Side-chain changes in a minibinder designed against a cyclophilin-like fold protein

The target was a cyclophilin-like fold protein from Yaniella sp.

Target sequence: MTVSIVHFTTDTTRVEVTMSENNAATQDFLSKLPMTVTFEDFHGKEKIAFPDERIDATGAPGMAAEIGDFFCYAPWGNFGFFYEPLAFSDDNIRMGRTDNIEGVQALDGQRVRISRAD

Starting binder sequence: MKYTKSDYEKAFEAIQNGEKLTIEELEKFTDIGEVLAADAEGDDFRAYSLLEILSRRKLKELLAQ

This is the structural model for those sequences.
């Protein structure tokens, strides 16, 4: 099995994210699980978090973002979900995606446990 | 102009190097990010906005100690 499923879990919701990308940021993110982070809104366009330990995205390719992409922002080593498409940027590294946008929106302001599914 | 890109770069480096930041420094970094983002677009807007957001979060955490 070459693709990991990751759960973003609060008391009231669980979002499944398919970690579809095989790049340095994805590998580093997975190596740091489990973790607990707080998500917050970025201008109504993204849901973002800052982990205790920054993600090392060195060498990972950029992307043109799509709605539902789970990304690392390479300069800050933080991560999040996009609610809107964005033009290509070397700084936005796709790690995976989810179709559960409503669940992502529910993460706002919540302490979220991030862990691999079995 | 109140702040320049160099001010952002210094703030970014201070955070990335794990410097122990005071309340006053975090207030300034928050202001740098906020002011620069107001006139920025694209990648610059995201970078400056993230400085503001992260600095404000660190400030809240420090004040809660």
């Amino acid at each position: 099995m070459t693709v990991s499923i990751v759960h973003f879990t609060t008391d009231t919701t669980r979002v499944e994210v398919t970690m579809s990308e095989n790049n340095a940021a994805t590998q580093d993110f997975l190596s740091k699980l489990p973790m607990t982070v707080t998500f917050e809104d970025f201008h109504g366009k993204e849901k973002i978090a800052f982990p205790d330990e920054r993600i090392d995205a060195t060498g990972a390719p950029g992307m043109a973002a799509e709605i539902g992409d789970f990304f690392c922002y390479a300069p800050w080593g933080n991560f999040g979900f996009f609610y809107e498409p964005l033009a290509f940027s070397d700084d936005n590294i796709r790690m995976g995606r989810t179709d559960n946008i409503e669940g992502v929106q529910a993460l706002d302001g919540q302490r979220v446990r991030i862990s691999r599914a079995d | 102009m109140k702040y320049t890109k160099s001010d952002y770069e210094k703030a970014f480096e201070a955070i990335q190097n794990g410097e122990k930041l005071t309340i006053e420094e975090l207030e300034k970094f928050t202001d740098i990010g906020e002011v620069l983002a107001a006139d920025a677009e694209g990648d610059d807007f995201r970078a400056y906005s993230l400085l503001e957001i992260l600095s404000r979060r660190k400030l809240k955490e420090l004040l809660a100690q």

All structures were computed rather than measured, and every statement about binding is a prediction drawn from a modelled interface.

The first step changed arginine 57 to leucine, in the binder's third helix, and one would expect this variant to bind more tightly than the starting design. Arginine had formed a salt bridge with target Glu40 and a hydrogen bond to the backbone of target Thr38. Leucine instead lay against target Glu40 and Phe50, suggesting that nonpolar contact was worth more here than those polar links. Elsewhere, binder Ser49 gained a hydrogen bond to target His43, while binder Arg46 lost one to target Asn92. The variant became the current lead.

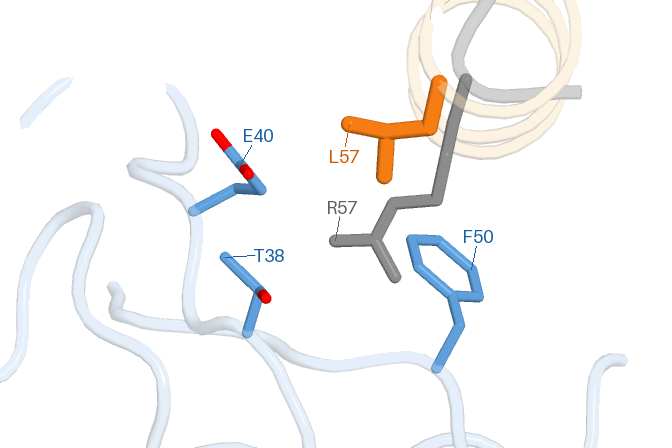
Arginine 57 to leucine beside target Thr38, Glu40 and Phe50, with the old side chain in gray, the new one in orange and target residues in blue. Throughout, dashed lines are the polar contacts of just the one model drawn; only those that persist from model to model count as bonds in the text.

When tyrosine 8 was changed to arginine in the first helix, the binder was predicted to bind far worse than the current lead. Tyrosine had rested against target Trp76, whereas the variant could not be placed reliably on the target. A flexible, charged chain was probably a poor substitute for the aromatic ring.

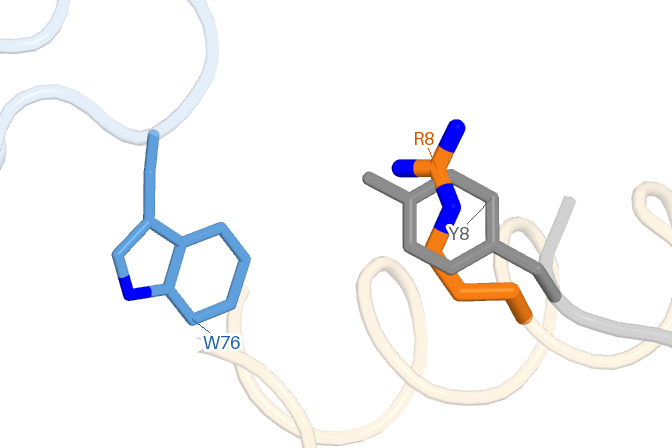
Tyrosine 8 to arginine beside target Trp76.

In a word, the prediction for phenylalanine 45 to isoleucine, in the third helix, was worse. The ring had covered target Phe42 and His43, but isoleucine only grazed His43, and binder Asp43 lost its hydrogen bond to target Ser89. The shorter, branched side chain seemed unable to reach as far, and Phe45 was kept.

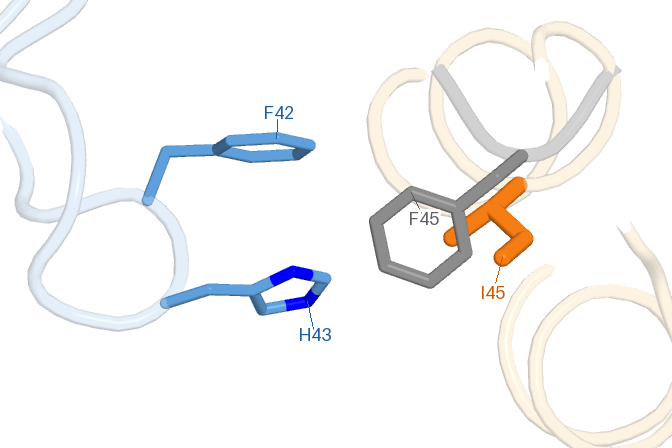
Phenylalanine 45 to isoleucine beside target Phe42 and His43.

Changing phenylalanine 12 to isoleucine, in the first helix, pushed predicted binding sharply downward. Phenylalanine had touched target Pro75 and Trp76, and with isoleucine no dependable complex emerged. Both residues are hydrophobic, so shape was the likelier problem.

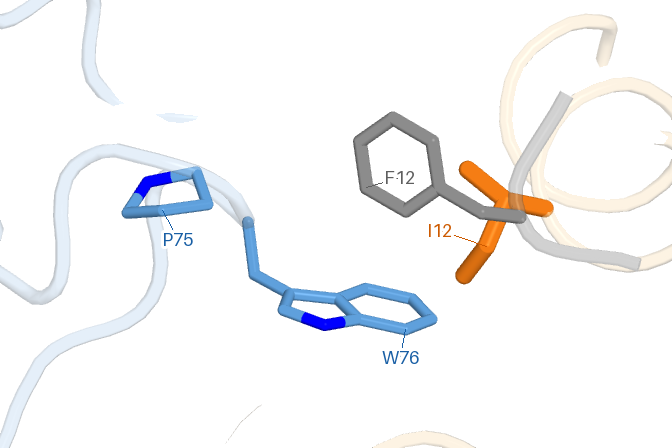
Phenylalanine 12 to isoleucine beside target Pro75 and Trp76.

Introduced at the same site, phenylalanine 12 to tryptophan compromised the predicted affinity. The larger ring kept contact with target Trp76 but not Pro75, perhaps because it fitted the available space less well. The current lead was unchanged.

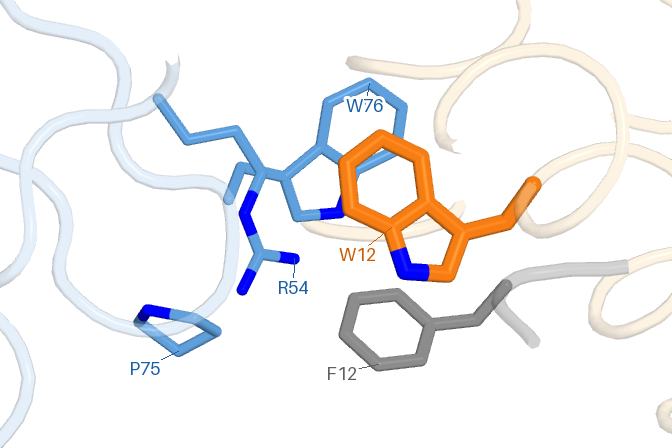
Phenylalanine 12 to tryptophan beside target Arg54, Pro75 and Trp76.

The next step changed alanine 47 to aspartate in the third helix, and one would expect this variant to bind much more tightly than the current lead. Alanine had scarcely reached target Tyr73 and Trp76, whereas aspartate formed a hydrogen bond with Tyr73, plausibly giving its hydroxyl a well-placed acceptor. Binder Arg46 also regained its hydrogen bond to target Asn92, and binder Ile53 met target Glu40. These gains apparently outweighed the contacts lost by binder Phe12, Ile15 and Asp43 with target Pro75, Trp76 and Ser89, respectively. This variant became the current lead.

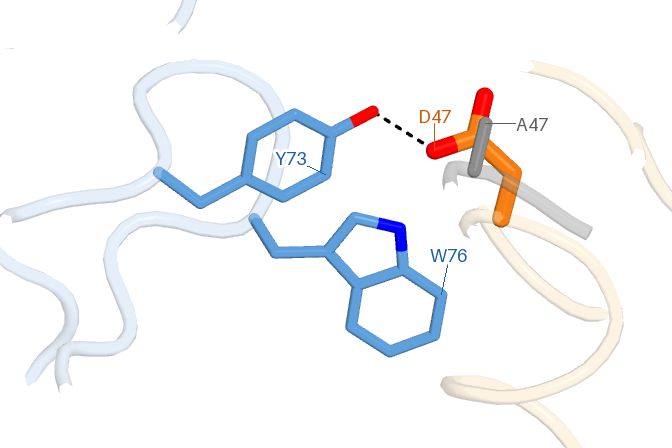
Alanine 47 to aspartate beside target Tyr73 and Trp76.

When tyrosine 8 to arginine was repeated in this background, the binder was again predicted to bind far worse. The tyrosine now made a hydrogen bond to target Trp76 as well as leaning on it, and its replacement once more left the binder's placement uncertain. Asp47 evidently could not compensate.

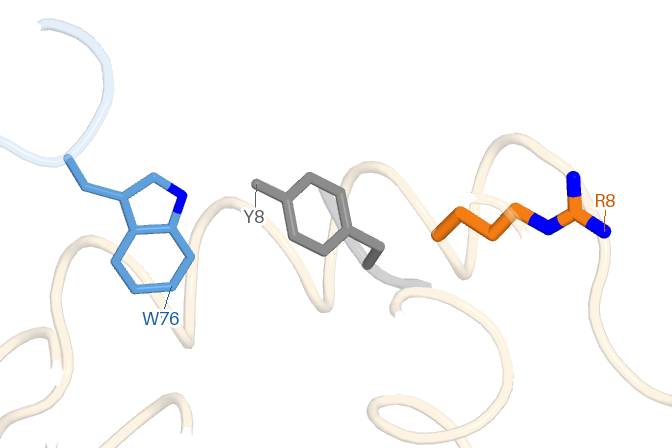
Tyrosine 8 to arginine beside target Trp76, with the variant laid onto the earlier design's pose.

For leucine 50 to lysine, in the third helix, the computed verdict was much worse. Leucine had sat among four aromatic target residues, Phe42, Phe50, Tyr73 and Trp76. Lysine kept the last three, reached target Asn78 and formed a salt bridge with target Glu46. Binder Ile15 regained contact with target Trp76, while binder Ile53 lost target Glu40. The salt bridge probably could not repay the cost of stripping water from a charge in such nonpolar surroundings.

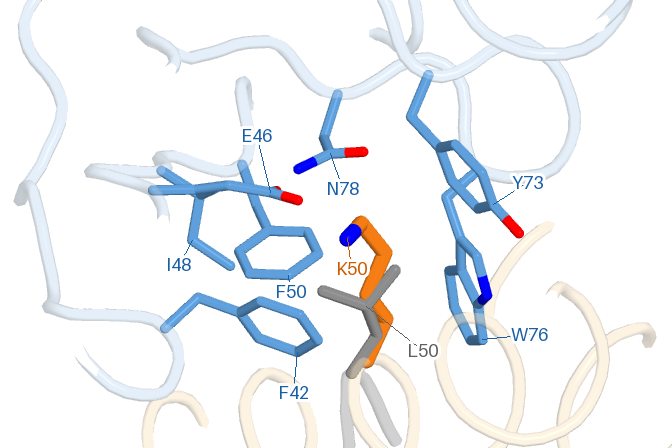
Leucine 50 to lysine among target Phe42, Glu46, Ile48, Phe50, Tyr73, Trp76 and Asn78.

One helical turn further along, leucine 54 to isoleucine drove predicted binding steeply downward. Both side chains touched target Phe50 and Trp76, so the local contacts did not explain the result. Binder Tyr8, however, lost both its hydrogen bond and its packing with target Trp76. Isoleucine branches at the beta carbon, next to the backbone, which may have disturbed the fit of the helices around that ring.

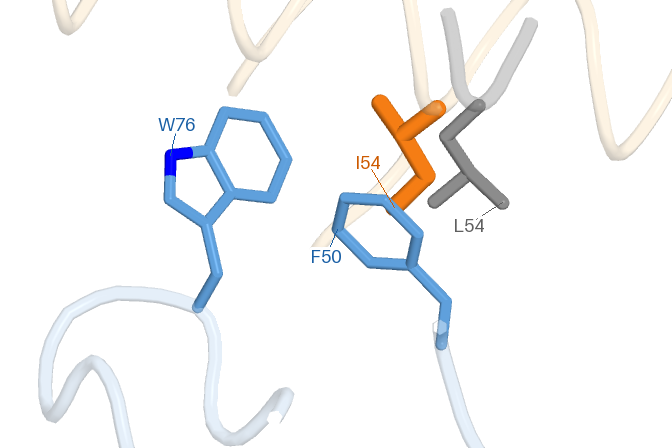
Leucine 54 to isoleucine beside target Phe50 and Trp76.

Introduced into the current lead, phenylalanine 12 to leucine roughly conserved the predicted affinity. By now phenylalanine touched only target Trp76, and leucine did the same. An aromatic ring therefore seemed dispensable here, although the earlier isoleucine had been tested in a different background. With no clear gain, Phe12 was retained.

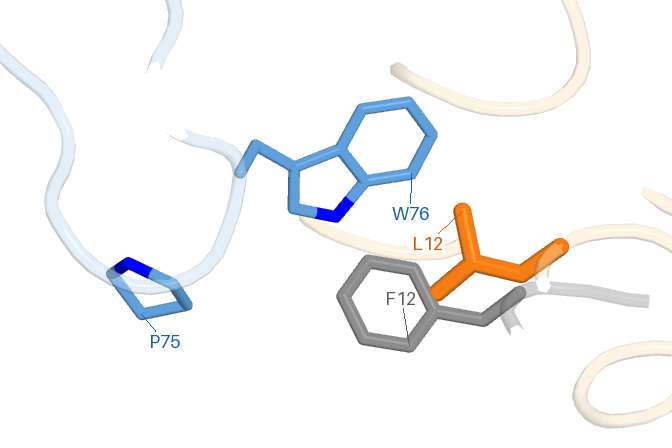
Phenylalanine 12 to leucine beside target Pro75 and Trp76.

One would expect the leucine 54 to valine variant to bind far more weakly than the current lead. Where leucine had bridged target Phe50 and Trp76, valine yielded no trustworthy model of the complex. It shares the beta branch of isoleucine and is shorter still, so it may have both fitted awkwardly and left a gap.

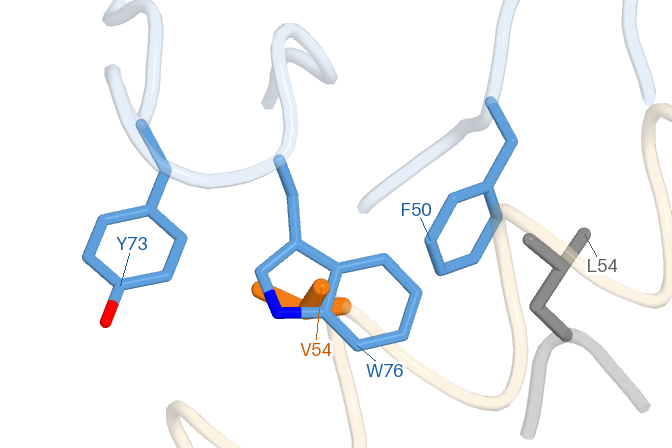
Leucine 54 to valine near target Phe50, Tyr73 and Trp76, with the variant laid onto the earlier design's pose.

When leucine 57 was changed to tyrosine, the binder was predicted to bind much worse. Leucine by this stage lay against target Thr38 and Glu40, and the tyrosine variant found no convincing position on the target. The rigid ring may have been too bulky, though no contacts were available to confirm this.

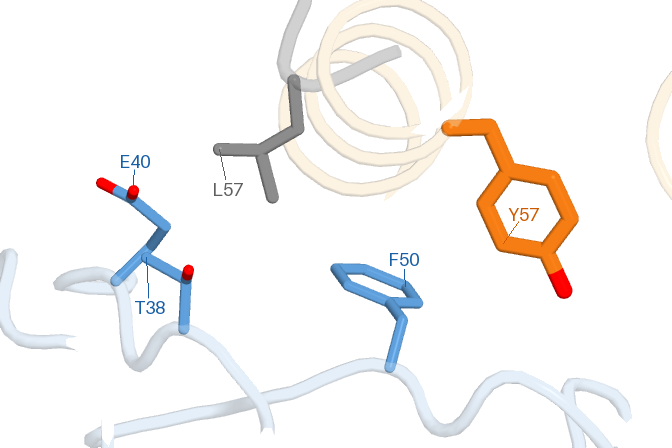
Leucine 57 to tyrosine near target Thr38, Glu40 and Phe50, with the variant laid onto the earlier design's pose.

Summed up briefly, the prediction for phenylalanine 45 to tryptophan was far worse. Phenylalanine now touched only target His43, and tryptophan added target Phe42, but binder Arg46 lost its hydrogen bond to target Asn92. That bond had also disappeared in the favorable first step, so its loss was at best a partial explanation. The double ring may have crowded its surroundings.

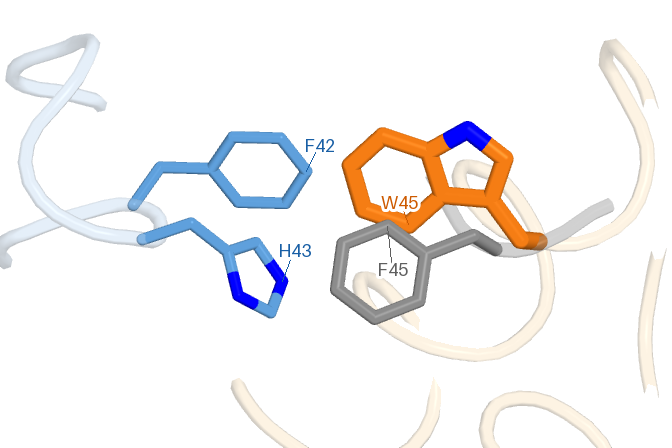
Phenylalanine 45 to tryptophan beside target Phe42 and His43.

Changing leucine 54 to tyrosine moved predicted binding upward. Tyrosine touched the same target residues, Phe50 and Trp76, and its flat ring may have matched these aromatic partners better, without branching next to the backbone. Binder Tyr8 no longer packed against target Trp76 but kept its hydrogen bond. The variant became the current lead.

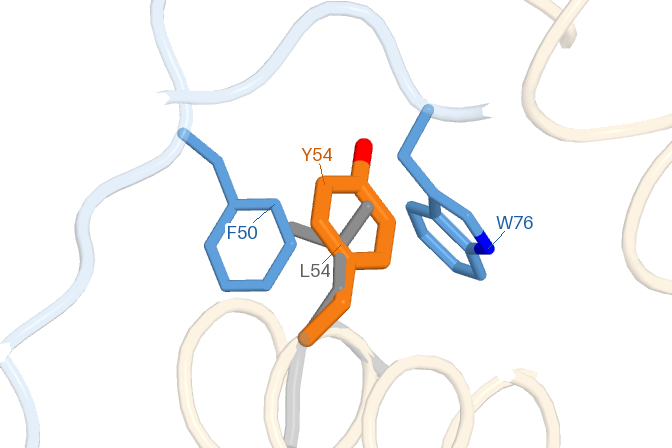
Leucine 54 to tyrosine beside target Phe50 and Trp76.

Introduced into that design, tyrosine 54 to glutamate severely compromised the predicted affinity. Glutamate lost target Phe50 and only brushed Trp76, and the binder shifted. Binder Tyr8 and Phe12 lost their interactions with target Trp76, and binder Gln16 lost its backbone hydrogen bond to target Arg54. New contacts, from binder Ala37 to target His43 and from binder Phe45 to target Phe42 and Lys45, did not make up for this. The aromatic patch apparently disfavored a carboxylate, and Tyr54 stayed.

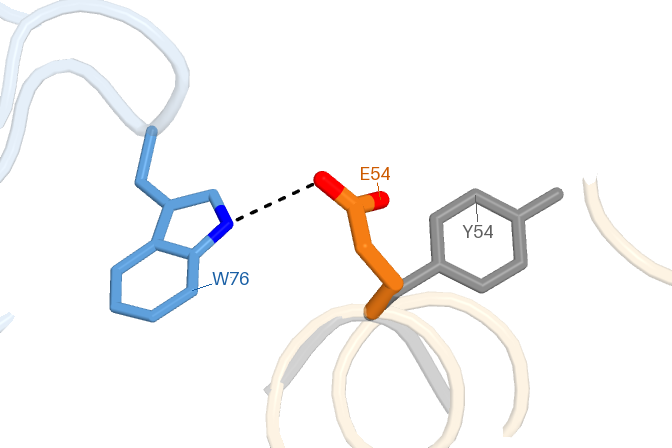
Tyrosine 54 to glutamate beside target Trp76, with the old binder laid onto the new pose.

One would expect the phenylalanine 45 to histidine variant to bind about as tightly as the current lead. Either ring rested against target His43. Taken with the isoleucine and tryptophan results, this suggested that a single flat ring mattered more than hydrophobicity. Phe45 was kept.

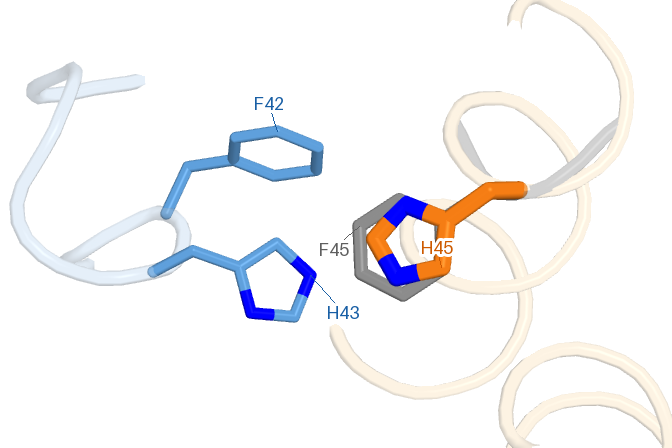
Phenylalanine 45 to histidine beside target Phe42 and His43.

When glutamine 16 was changed to glutamate in the first helix, the binder was predicted to bind about equally well. Glutamine had lain against target Arg54 and formed hydrogen bonds with it, one involving the backbone. Glutamate kept the packing and exchanged those bonds for a salt bridge, seemingly an even trade. The change was not carried forward.

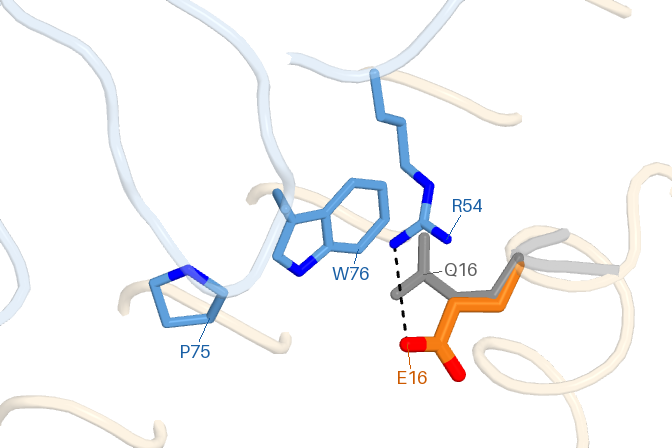
Glutamine 16 to glutamate near target Arg54, Pro75 and Trp76.

The best design overall thus carried arginine 57 to leucine, alanine 47 to aspartate and leucine 54 to tyrosine. It had a confidently modelled interface and was predicted to bind far better than the starting design.

Final binder sequence: MKYTKSDYEKAFEAIQNGEKLTIEELEKFTDIGEVLAADAEGDDFRDYSLLEIYSRLKLKELLAQ

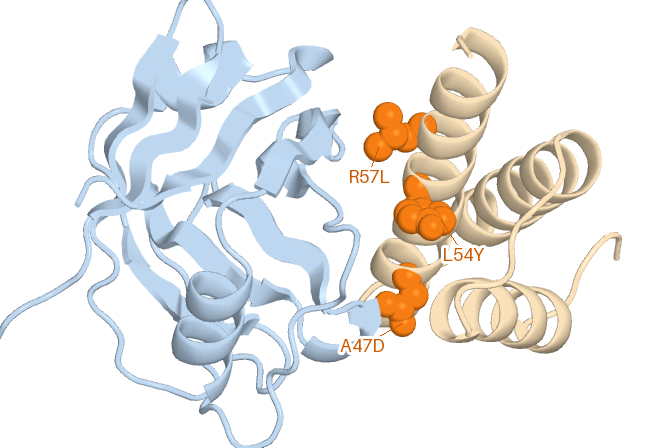
The whole final complex, with the target in pale blue, the binder in pale orange and the side chains that differ from the start as orange spheres.

Taken together, the predictions favored a binder whose third helix covered the target's aromatic patch of Phe42, Phe50, Tyr73 and Trp76 with uncharged side chains. Binder Leu50 sat at the center, flanked by the untested Leu51 and Ile53, while position 54 did best with tyrosine and position 57 with leucine. The first helix supported target Trp76 through tyrosine at position 8 and phenylalanine or leucine at 12, and position 45 suited a single ring against target His43. Polar groups were favored where they had a matching partner: aspartate at 47 for target Tyr73, and glutamine or glutamate at 16 for target Arg54. Binder Arg46, also untested, paired with target Glu46 and Asn92. The predictions argued against arginine at 8, lysine at 50 and glutamate at 54, against beta-branched residues at 12, 45 and 54, and against oversized rings, namely tryptophan at 12 or 45 and tyrosine at 57.